# Recognition of methionyl-tRNA formyltransferase by a minibinder

Methionyl-tRNA formyltransferase adds a formyl group to the methionine carried by initiator tRNA. The target here is the enzyme from a stick or leaf insect (Phasmatodea), or possibly one domain of it. Its site comprises an N-terminal strand and the helices and loops around it, and its partner is a minibinder of 92 residues. Every structure and binding effect described here is a computational prediction, not a measurement.

Target sequence: MLNVHASLLPRWRGAAPIIHAIMHGDTQTGVTIMKIRPHKFDVGEVLMQSCCHISPDDTLPELSNRLAFLGSELLGQCVKELPQSLDLAKPQPQTGITYAPKVTASTAVVRWRDLNSTQIYNLYRALSGLFPLYTTYQGLPIKLYNGTLPLPIIDSITRDKRPNPGFVDFHRPSGVLRVMCADGCWVAFQSIGVPRKKPISAADFYNGYLSKTKESERVFE

Starting binder sequence: DDEERLIRSLKVKDDDGQYLEINVPLSRVRINDENYYIVRINVQLISEDSGVVISFKTYVFIYPAKGDEKKDLKKIDKEVDELIDALIKYLS

Backbone model:
């Protein structure tokens, strides 16, 4: 019995290998064909692997589609070469073992004090299409969509005094909502979900929510 | 080689707005003058809201065709159902 797994085993054993590869900031992943052992998933002997590059802007749907195609081709080759392809089977290495448990909505909750801008962007792109990022503004649940990592730009806010993590600013030249991260860099979002409304633009969020409070209180929590 | 036919097709709801889609095609093939059944179990974990494929797994079973098709298929059905049950537990 053969199995296709969407990681380079033993890295990312479990239910969500694609998400964890992106979320961790991996630059390489792939597919693994293995012999399955009853009741022991993702620990079987490896027959074949095929590598795949992860681009810095890859999202879950983009990588998932590429790995599905790669896995289908590799599995087809493996089956076509049976039974001789079974002779390739080798035990998995005991080094490099990591686990990719199922993610939940709680995974998408941003802890602005604990994560740097790269980690938040990786979280965003790893959960793209499954969950938005979740945060809170003055007790209101907020969803963050269409994320990007803005270019490093020194301006009056960052030049004079770095805001605390979670500080929210509407950047007029680019038209995005940017949020200060723990590393002193920004992550940006183009669309914001507020309760009982369709997602709104960064400008509409500023006009409806940020402009109505003093600057020191414009903080995602 | 016989036509591929789908012997199972099911969706299993999971927590957090996700579901498993499971499709099991079966075909009969000839390898070195012997007949075999090839059974694939295609599993996808899918977001309900967006249709994004979150994760996928494919299993391939190869069974000798021993000449009693009804008996062979009954054995295949049992092993397929046992693996589907195990996969649902592992992936959910």
């Amino acid at each position: 019995m053969l199995n296709v797994h969407a990681s380079l085993l033993p890295r990312w054993r479990g239910a969500a290998p694609i998400i964890h590869a992106i979320m961790h900031g991996d630059t390489q992943t792939g597919v693994t064909i293995m012999k399955i052992r009853p009741h022991k998933f993702d620990v079987g002997e490896v027959l074949m692997q095929s590598c795949c590059h992860i681009s810095p802007d890859d999202t879950l749907p983009e990588l998932s589609n590429r790995l599905a195609f790669l896995g289908s081709e590799l599995l087809g080759q493996c089956v076509k070469e049976l039974p001789q392809s079974l002779d390739l089977a080798k035990p998995q290495p005991q080094t490099g073992i990591t686990y990719a448990p199922k993610v939940t909505a709680s995974t998408a909750v941003v802890r602005w004090r604990d994560l740097n801008s790269t980690q938040i962007y990786n979280l965003y792109r790893a959960l793209s299409g499954l969950f938005p990022l979740y945060t809170t503004y003055q007790g209101l649940p907020i969803k963050l969509y269409n994320g990007t990592l803005p270019l490093p730009i020194i301006d009056s806010i960052t030049r004079d005094k770095r805001p605390n993590p979670g500080f929210v600013d509407f950047h007029r030249p680019s038209g995005v909502l940017r949020v200060m991260c723990a590393d002193g860099c920004w992550v940006a979002f183009q669309s914001i979900g507020v309760p009982r409304k369709k997602p709104i633009s960064a400008a509409d969020f500023y006009n409806g929510y940020l402009s109505k409070t003093k600057e020191s209180e414009r903080v995602f929590e | 080689d016989d036509e591929e036919r789908l012997i199972r097709s099911l969706k299993v709801k999971d927590d957090d707005g996700q579901y498993l889609e499971i499709n099991v095609p079966l075909s009969r093939v000839r390898i070195n003058d012997e007949n075999y059944y090839i059974v694939r179990i295609n599993v996808q974990l899918i977001s309900e809201d967006s249709g994004v494929v979150i994760s996928f797994k494919t299993y391939v079973f190869i069974y000798p065709a021993k000449g009693d098709e009804k008996k062979d298929l009954k054995k295949i059905d049992k092993e397929v159902d046992e693996l589907i049950d195990a996969l649902i537990k592992y992936l959910s």

In the starting model, the binder's fourth strand runs alongside the target's N-terminal strand, while its helix lies against the target loop bearing Phe41. Each mutant is made from the best design so far and compared with it.

## The helix, the fourth strand and adjoining loops

The mutation p.Tyr90Gln is predicted to be neutral for binding. In the binder's helix, Tyr90 rests against target Gly14, Phe41 and Asp42 and hydrogen-bonds to Asp42. Glutamine keeps only the Phe41 contact. Elsewhere, binder Ser47 loses its hydrogen bond to target Gly129, and binder Leu91 leaves target Ala15. The tyrosine's extra contacts seem to bring little net benefit, and the starting design stands.

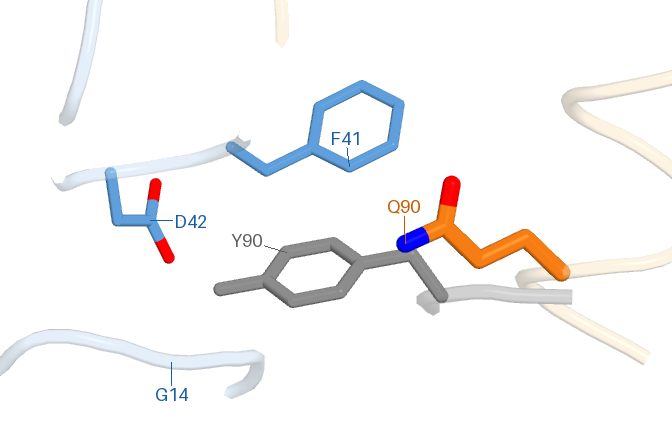
The site of p.Tyr90Gln, with the old side chain in gray, the new one in orange, and target Gly14, Phe41 and Asp42 in blue. Each close-up shows one of several predicted models, with close polar atoms joined by dashes; a bond that most other predictions lack is treated as absent in the text.

The model suggests that p.Val53Leu leaves affinity for the target higher than before. This binder residue lies in the loop entering the fourth strand, where its backbone hydrogen-bonds to target Ser64. Leucine preserves that bond and also lays its side chain against the serine. Its longer reach probably covers helix surface that valine leaves open. The mutation is carried forward.

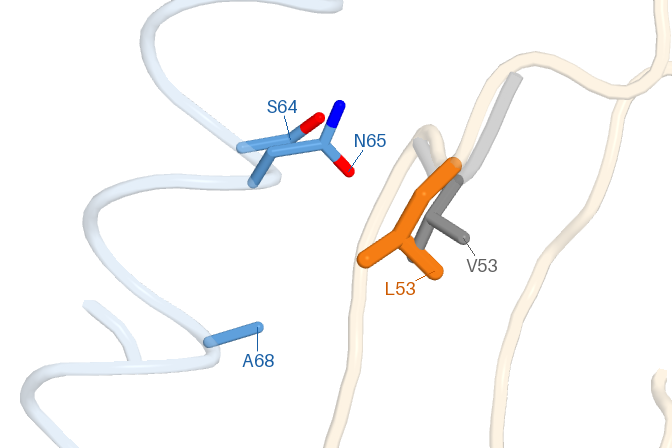
The site of p.Val53Leu beside target Ser64, Asn65 and Ala68.

Swapping in p.Phe56Ile is expected to make the design a much weaker binder. From the fourth strand, Phe56 fits among target Ala6, Ile18, Leu67 and Ala68, whereas isoleucine reaches only Ala68. Binder Tyr90 also loses its packing against target Gly14. Both side chains at position 56 are nonpolar, so the likely difference is size and shape: a short, branched chain cannot fill the space occupied by a broad ring. Phe56 stays.

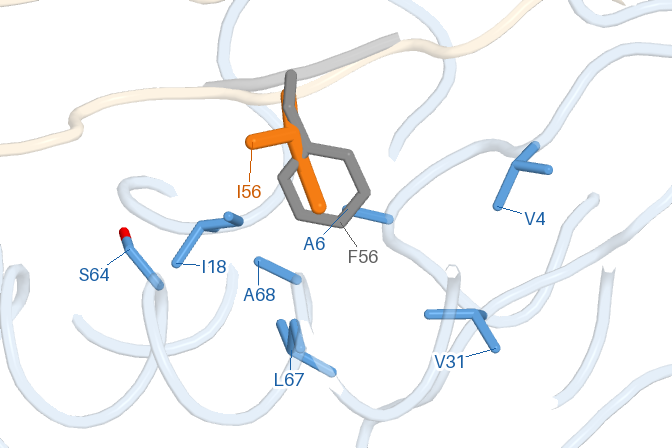
The site of p.Phe56Ile among target residues including Ala6, Ile18, Leu67 and Ala68.

In the prediction, p.Ser92Pro appears inconsequential for binding. The binder's terminal serine only grazes target Lys102, and proline finds no lasting partner. The salt bridge from binder Asp14 to target Lys102 disappears, as do the contacts of binder Tyr59 and Leu87 with target Phe41, while binder Ser50 settles against target Gly129. These shifts seem to have little net effect, and the mutation is not kept.

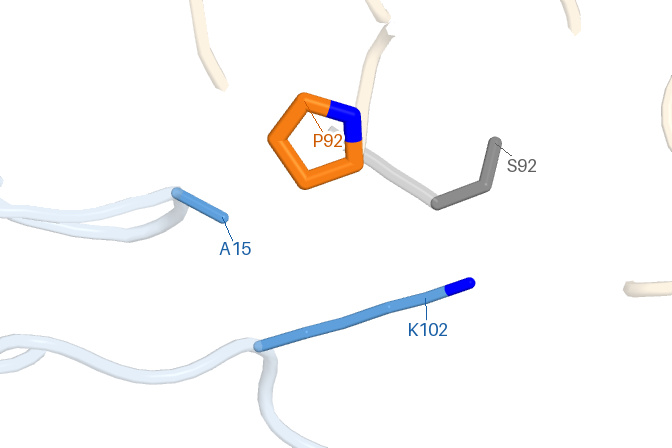
The site of p.Ser92Pro with target Ala15 and Lys102.

Carrying p.Tyr90Lys, the binder is predicted to bind better than the best design so far. Lysine maintains the helix's contact with target Phe41 but gives up the tyrosine's hydrogen bonds to target Gly14 and Asp42. Binder Ile31 gains a contact with target Leu82, while binder Asp14, Ser55 and Leu87 lose their links to target Lys102, Ala15 and Phe41, respectively.

These contacts do not explain the gain. Glutamine also retains Phe41 without benefit, so a positive charge near target Asp42 may be the difference, although no salt bridge from Lys90 is seen. Lys90 is carried forward.

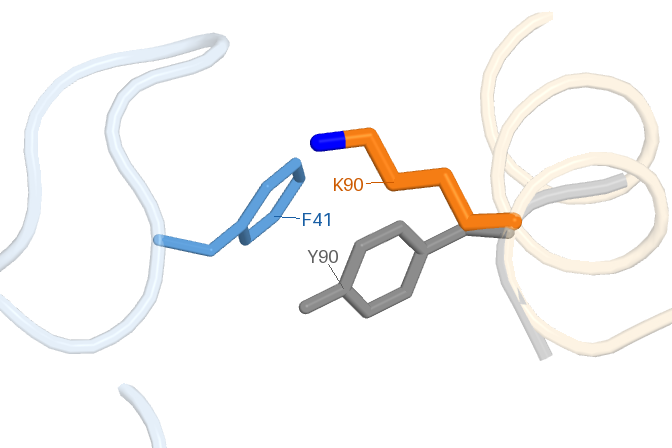
The site of p.Tyr90Lys beside target Phe41, with the old binder laid onto the new pose.

## The strands facing target Leu130 and Pro17

The p.Gln18Leu mutant is computed to associate about as readily as the best design so far. On the binder's second strand, glutamine and leucine alike only brush target Leu130, so the added hydrophobicity probably finds little to bury. New contacts elsewhere, including a salt bridge from binder Asp15 to target Lys102 and packing of binder Ile38 against target Val79, bring no clear advantage. Gln18 remains.

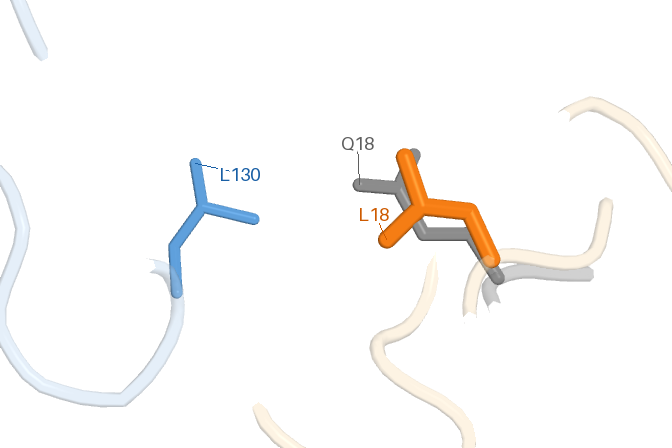
The site of p.Gln18Leu beside target Leu130.

The pair p.Asp14Ala/p.Ser55Asp is predicted to be favorable for binding. Position 14, in the binder's first strand, has no stable target contact just before or after the change. In the fourth strand, Ser55 scarcely meets target Ala15, whereas Asp55 sits against target Pro17. Binder Asp15 gains a salt bridge to target Lys102, and binder Lys57 loses one to target Asp42.

Target Pro17 lies near the start of a helix, where a negative charge is often welcome, and this may suit the aspartate. Neither mutation is tested alone, however, so the credit belongs to the pair. Both are carried forward.

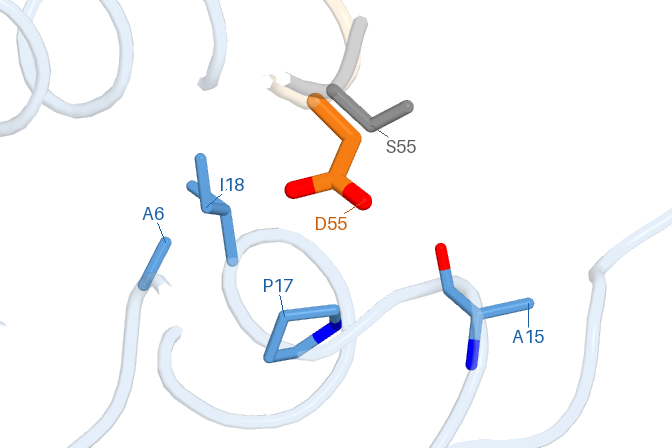
The site of p.Ser55Asp with target Ala6, Ala15, Pro17 and Ile18.

The model suggests that p.Gln18Phe leaves affinity far lower than before. Binder Gln18 now rests against target Leu130, and phenylalanine does the same, so the contacts offer no explanation. Since leucine is tolerated here in an earlier design, the bulk or rigidity of the ring is a likelier cause than the loss of polarity. The mutant is set aside.

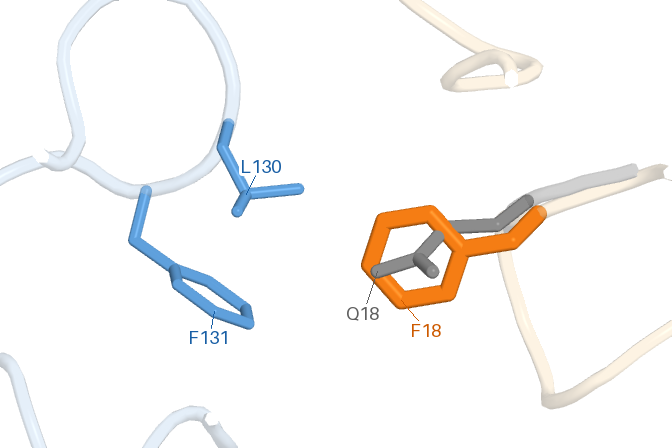
The site of p.Gln18Phe beside target Leu130 and Phe131.

## Along the paired strands

Swapping in p.Ile62Phe is expected to make the design a stronger binder. Toward the end of the fourth strand, Ile62 touches target Leu82, while phenylalanine spans target Leu2 and Leu82. Binder Asn32 also meets target Pro83, although binder Thr58 parts from target Leu75. The larger ring plausibly fills a nonpolar space between the leucines. Phe62 is carried forward.

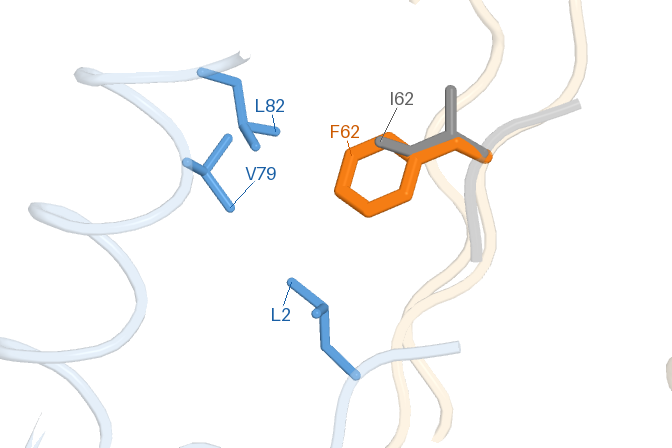
The site of p.Ile62Phe with target Leu2, Val79 and Leu82.

In the model, p.Val60Tyr appears detrimental to binding. This fourth-strand residue keeps its main-chain hydrogen bond with target Leu2 and its contact with target Leu75, and tyrosine extends to target Val79. However, binder Ile31, Asn32 and Phe62 separate from target Leu82, Pro83 and Leu2, respectively. Fitting a hydroxyl-tipped ring into these nonpolar surroundings may cost both hydration and neighboring contacts. Val60 stays.

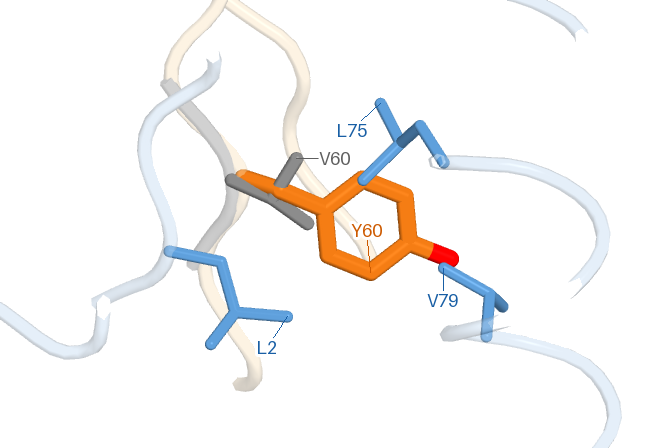
The site of p.Val60Tyr with target Leu2, Leu75 and Val79.

Carrying p.Ile54Met/p.Phe61Tyr, the binder is predicted to bind worse than the best design so far. Both positions belong to the fourth strand. Methionine meets target Leu130 as isoleucine does, and tyrosine keeps the phenylalanine's contact with target Met1 while adding target Pro38. Binder Lys57 also gains a hydrogen bond to target His5. The contacts thus fail to explain the decline. Methionine's flexibility or the added hydroxyl could be responsible, but their effects cannot be separated, and neither mutation is kept.

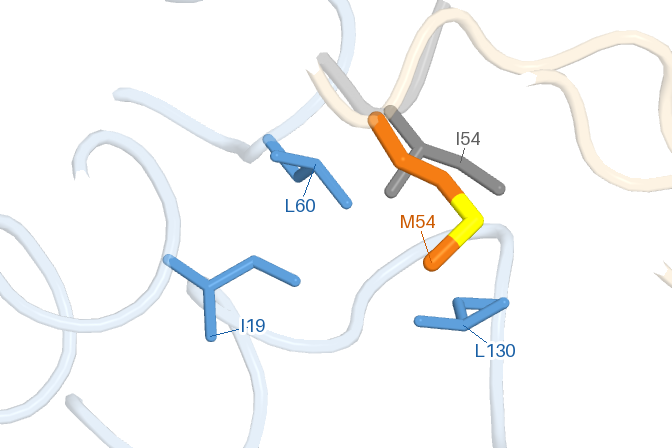
The site of p.Ile54Met with target Ile19, Leu60 and Leu130.

The p.Ile38Leu/p.Leu53Asn mutant is computed to associate less readily than the best design so far. In the binder's third strand, either side chain at position 38 touches target Val79. In the loop, Asn53 retains the backbone hydrogen bond to target Ser64 but lacks leucine's packing. Binder Ile54 takes over the target Leu60 contact from binder Val52 and adds its own backbone bond to Ser64. The result fits the earlier preference for leucine at position 53, although position 38 may contribute. Both mutations are dropped.

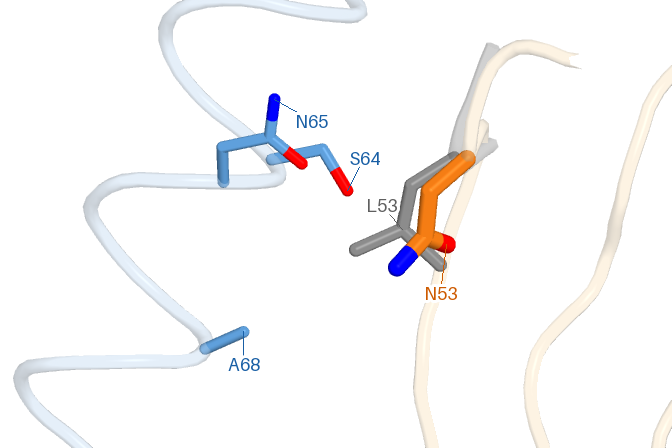
The site of p.Leu53Asn beside target Ser64, Asn65 and Ala68.

The pair p.Asp55Ile/p.Thr58Ser is predicted to be strongly unfavorable for binding. On the fourth strand, Ile55 leans against target Ala15 instead of Pro17. Ser58 preserves threonine's backbone hydrogen bonds to target Asn3 and Val4 and its packing against Val4. Binder Phe62 loses target Leu2, while binder Lys57 gains a hydrogen bond to target His5. Removing the charge near the target helix may matter, as may losing threonine's strand-favoring branch, but neither effect is isolated. Asp55 and Thr58 remain.

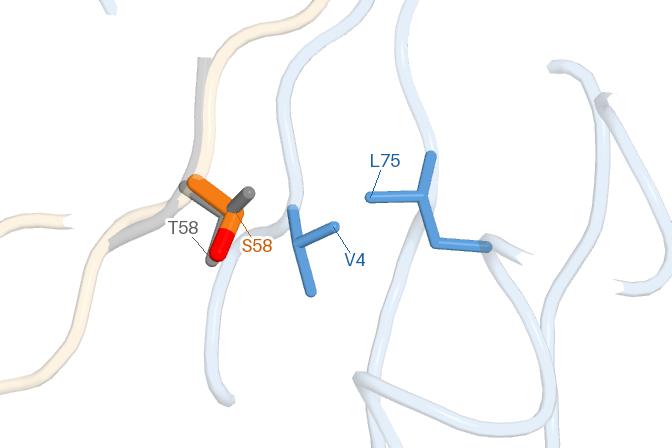
The site of p.Thr58Ser with target Val4 and Leu75.

## Around the target's N-terminal strand and Pro83

The model suggests that p.Asn32Gly leaves affinity about where it was. Asn32, in a binder loop, lies against target Pro83, which glycine hardly reaches. That contact therefore seems to contribute little. The mutation is not adopted.

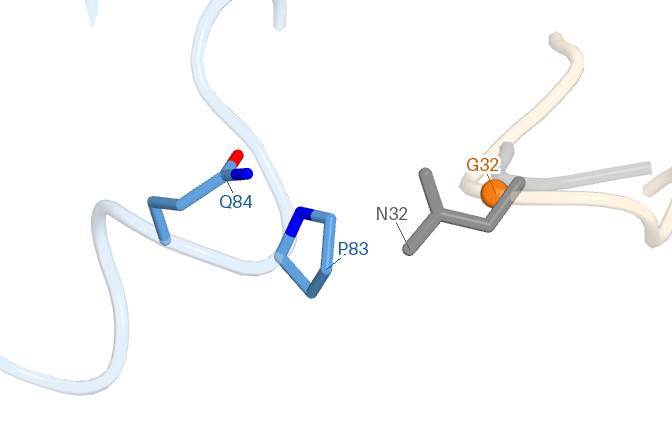
The site of p.Asn32Gly beside target Pro83 and Gln84.

Swapping in p.Leu83Phe is expected to give an about equally good binder. In the binder's helix, Leu83 touches target Phe41, whereas phenylalanine meets target Met1. Binder Leu87 also leaves Phe41, while binder Lys57 bonds to target His5 and binder Val60 nestles against target Leu2. The gains and losses plausibly cancel, and Leu83 stays.

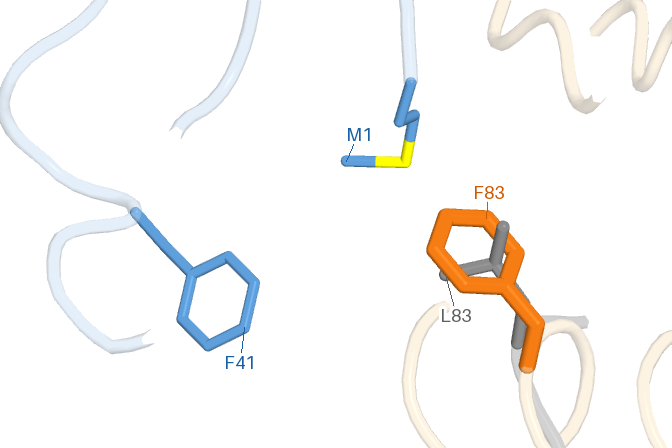
The site of p.Leu83Phe with target Met1 and Phe41.

In the prediction, p.Val60Phe appears to make little difference to binding. The fourth strand keeps its main-chain bond with target Leu2, and the ring adds packing against target Leu2, Ile33 and Cys78 to valine's contact with Leu75. Binder Arg40 reaches target Leu75, but binder Phe62 loses target Leu2, suggesting that the neighboring rings compete for space. Since phenylalanine is tolerated, tyrosine's penalty here probably arises from its hydroxyl. Val60 is retained.

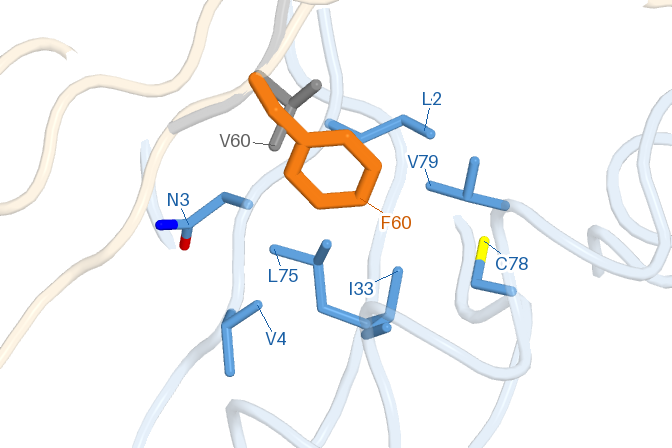
The site of p.Val60Phe among target residues including Leu2, Ile33, Leu75 and Cys78.

## The interface as a whole

The best design overall carries p.Asp14Ala/p.Val53Leu/p.Ser55Asp/p.Ile62Phe/p.Tyr90Lys. It is predicted to bind far better than the starting design, and its interface is modelled with confidence.

Final binder sequence: DDEERLIRSLKVKADDGQYLEINVPLSRVRINDENYYIVRINVQLISEDSGVLIDFKTYVFFYPAKGDEKKDLKKIDKEVDELIDALIKKLS

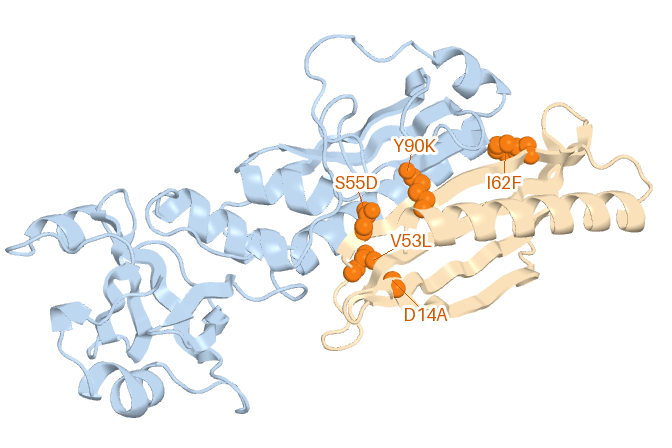
The whole final complex, with the target in pale blue, the binder in pale orange, and side chains that differ from the start as orange spheres.

The predictions favor a binder strand that pairs with target Leu2 through Val4, using the backbone of binder Thr58 and Val60, and presents nonpolar side chains matched to the spaces alongside. Phenylalanine is preferred to isoleucine both at binder position 56, among target Ala6, Ile18, Leu67 and Ala68, and at position 62, between target Leu2 and Leu82. Position 60 accepts valine or phenylalanine. Around this core, the models favor leucine at binder position 53, against target Ser64, and lysine at position 90, which joins binder Leu83 and Leu87 around target Phe41. Binder Asp55, beside target Pro17, is favored in combination with binder Ala14.

The changes to the binder that the predictions disfavor most are isoleucine at position 56, phenylalanine at position 18 and the combination of Ile55 with Ser58. Smaller penalties attend Tyr60, Met54 with Tyr61, and Leu38 with Asn53. Added contacts alone do not reliably raise predicted affinity for this target, which seems to depend on matching the shape and polarity of each side chain to its surroundings.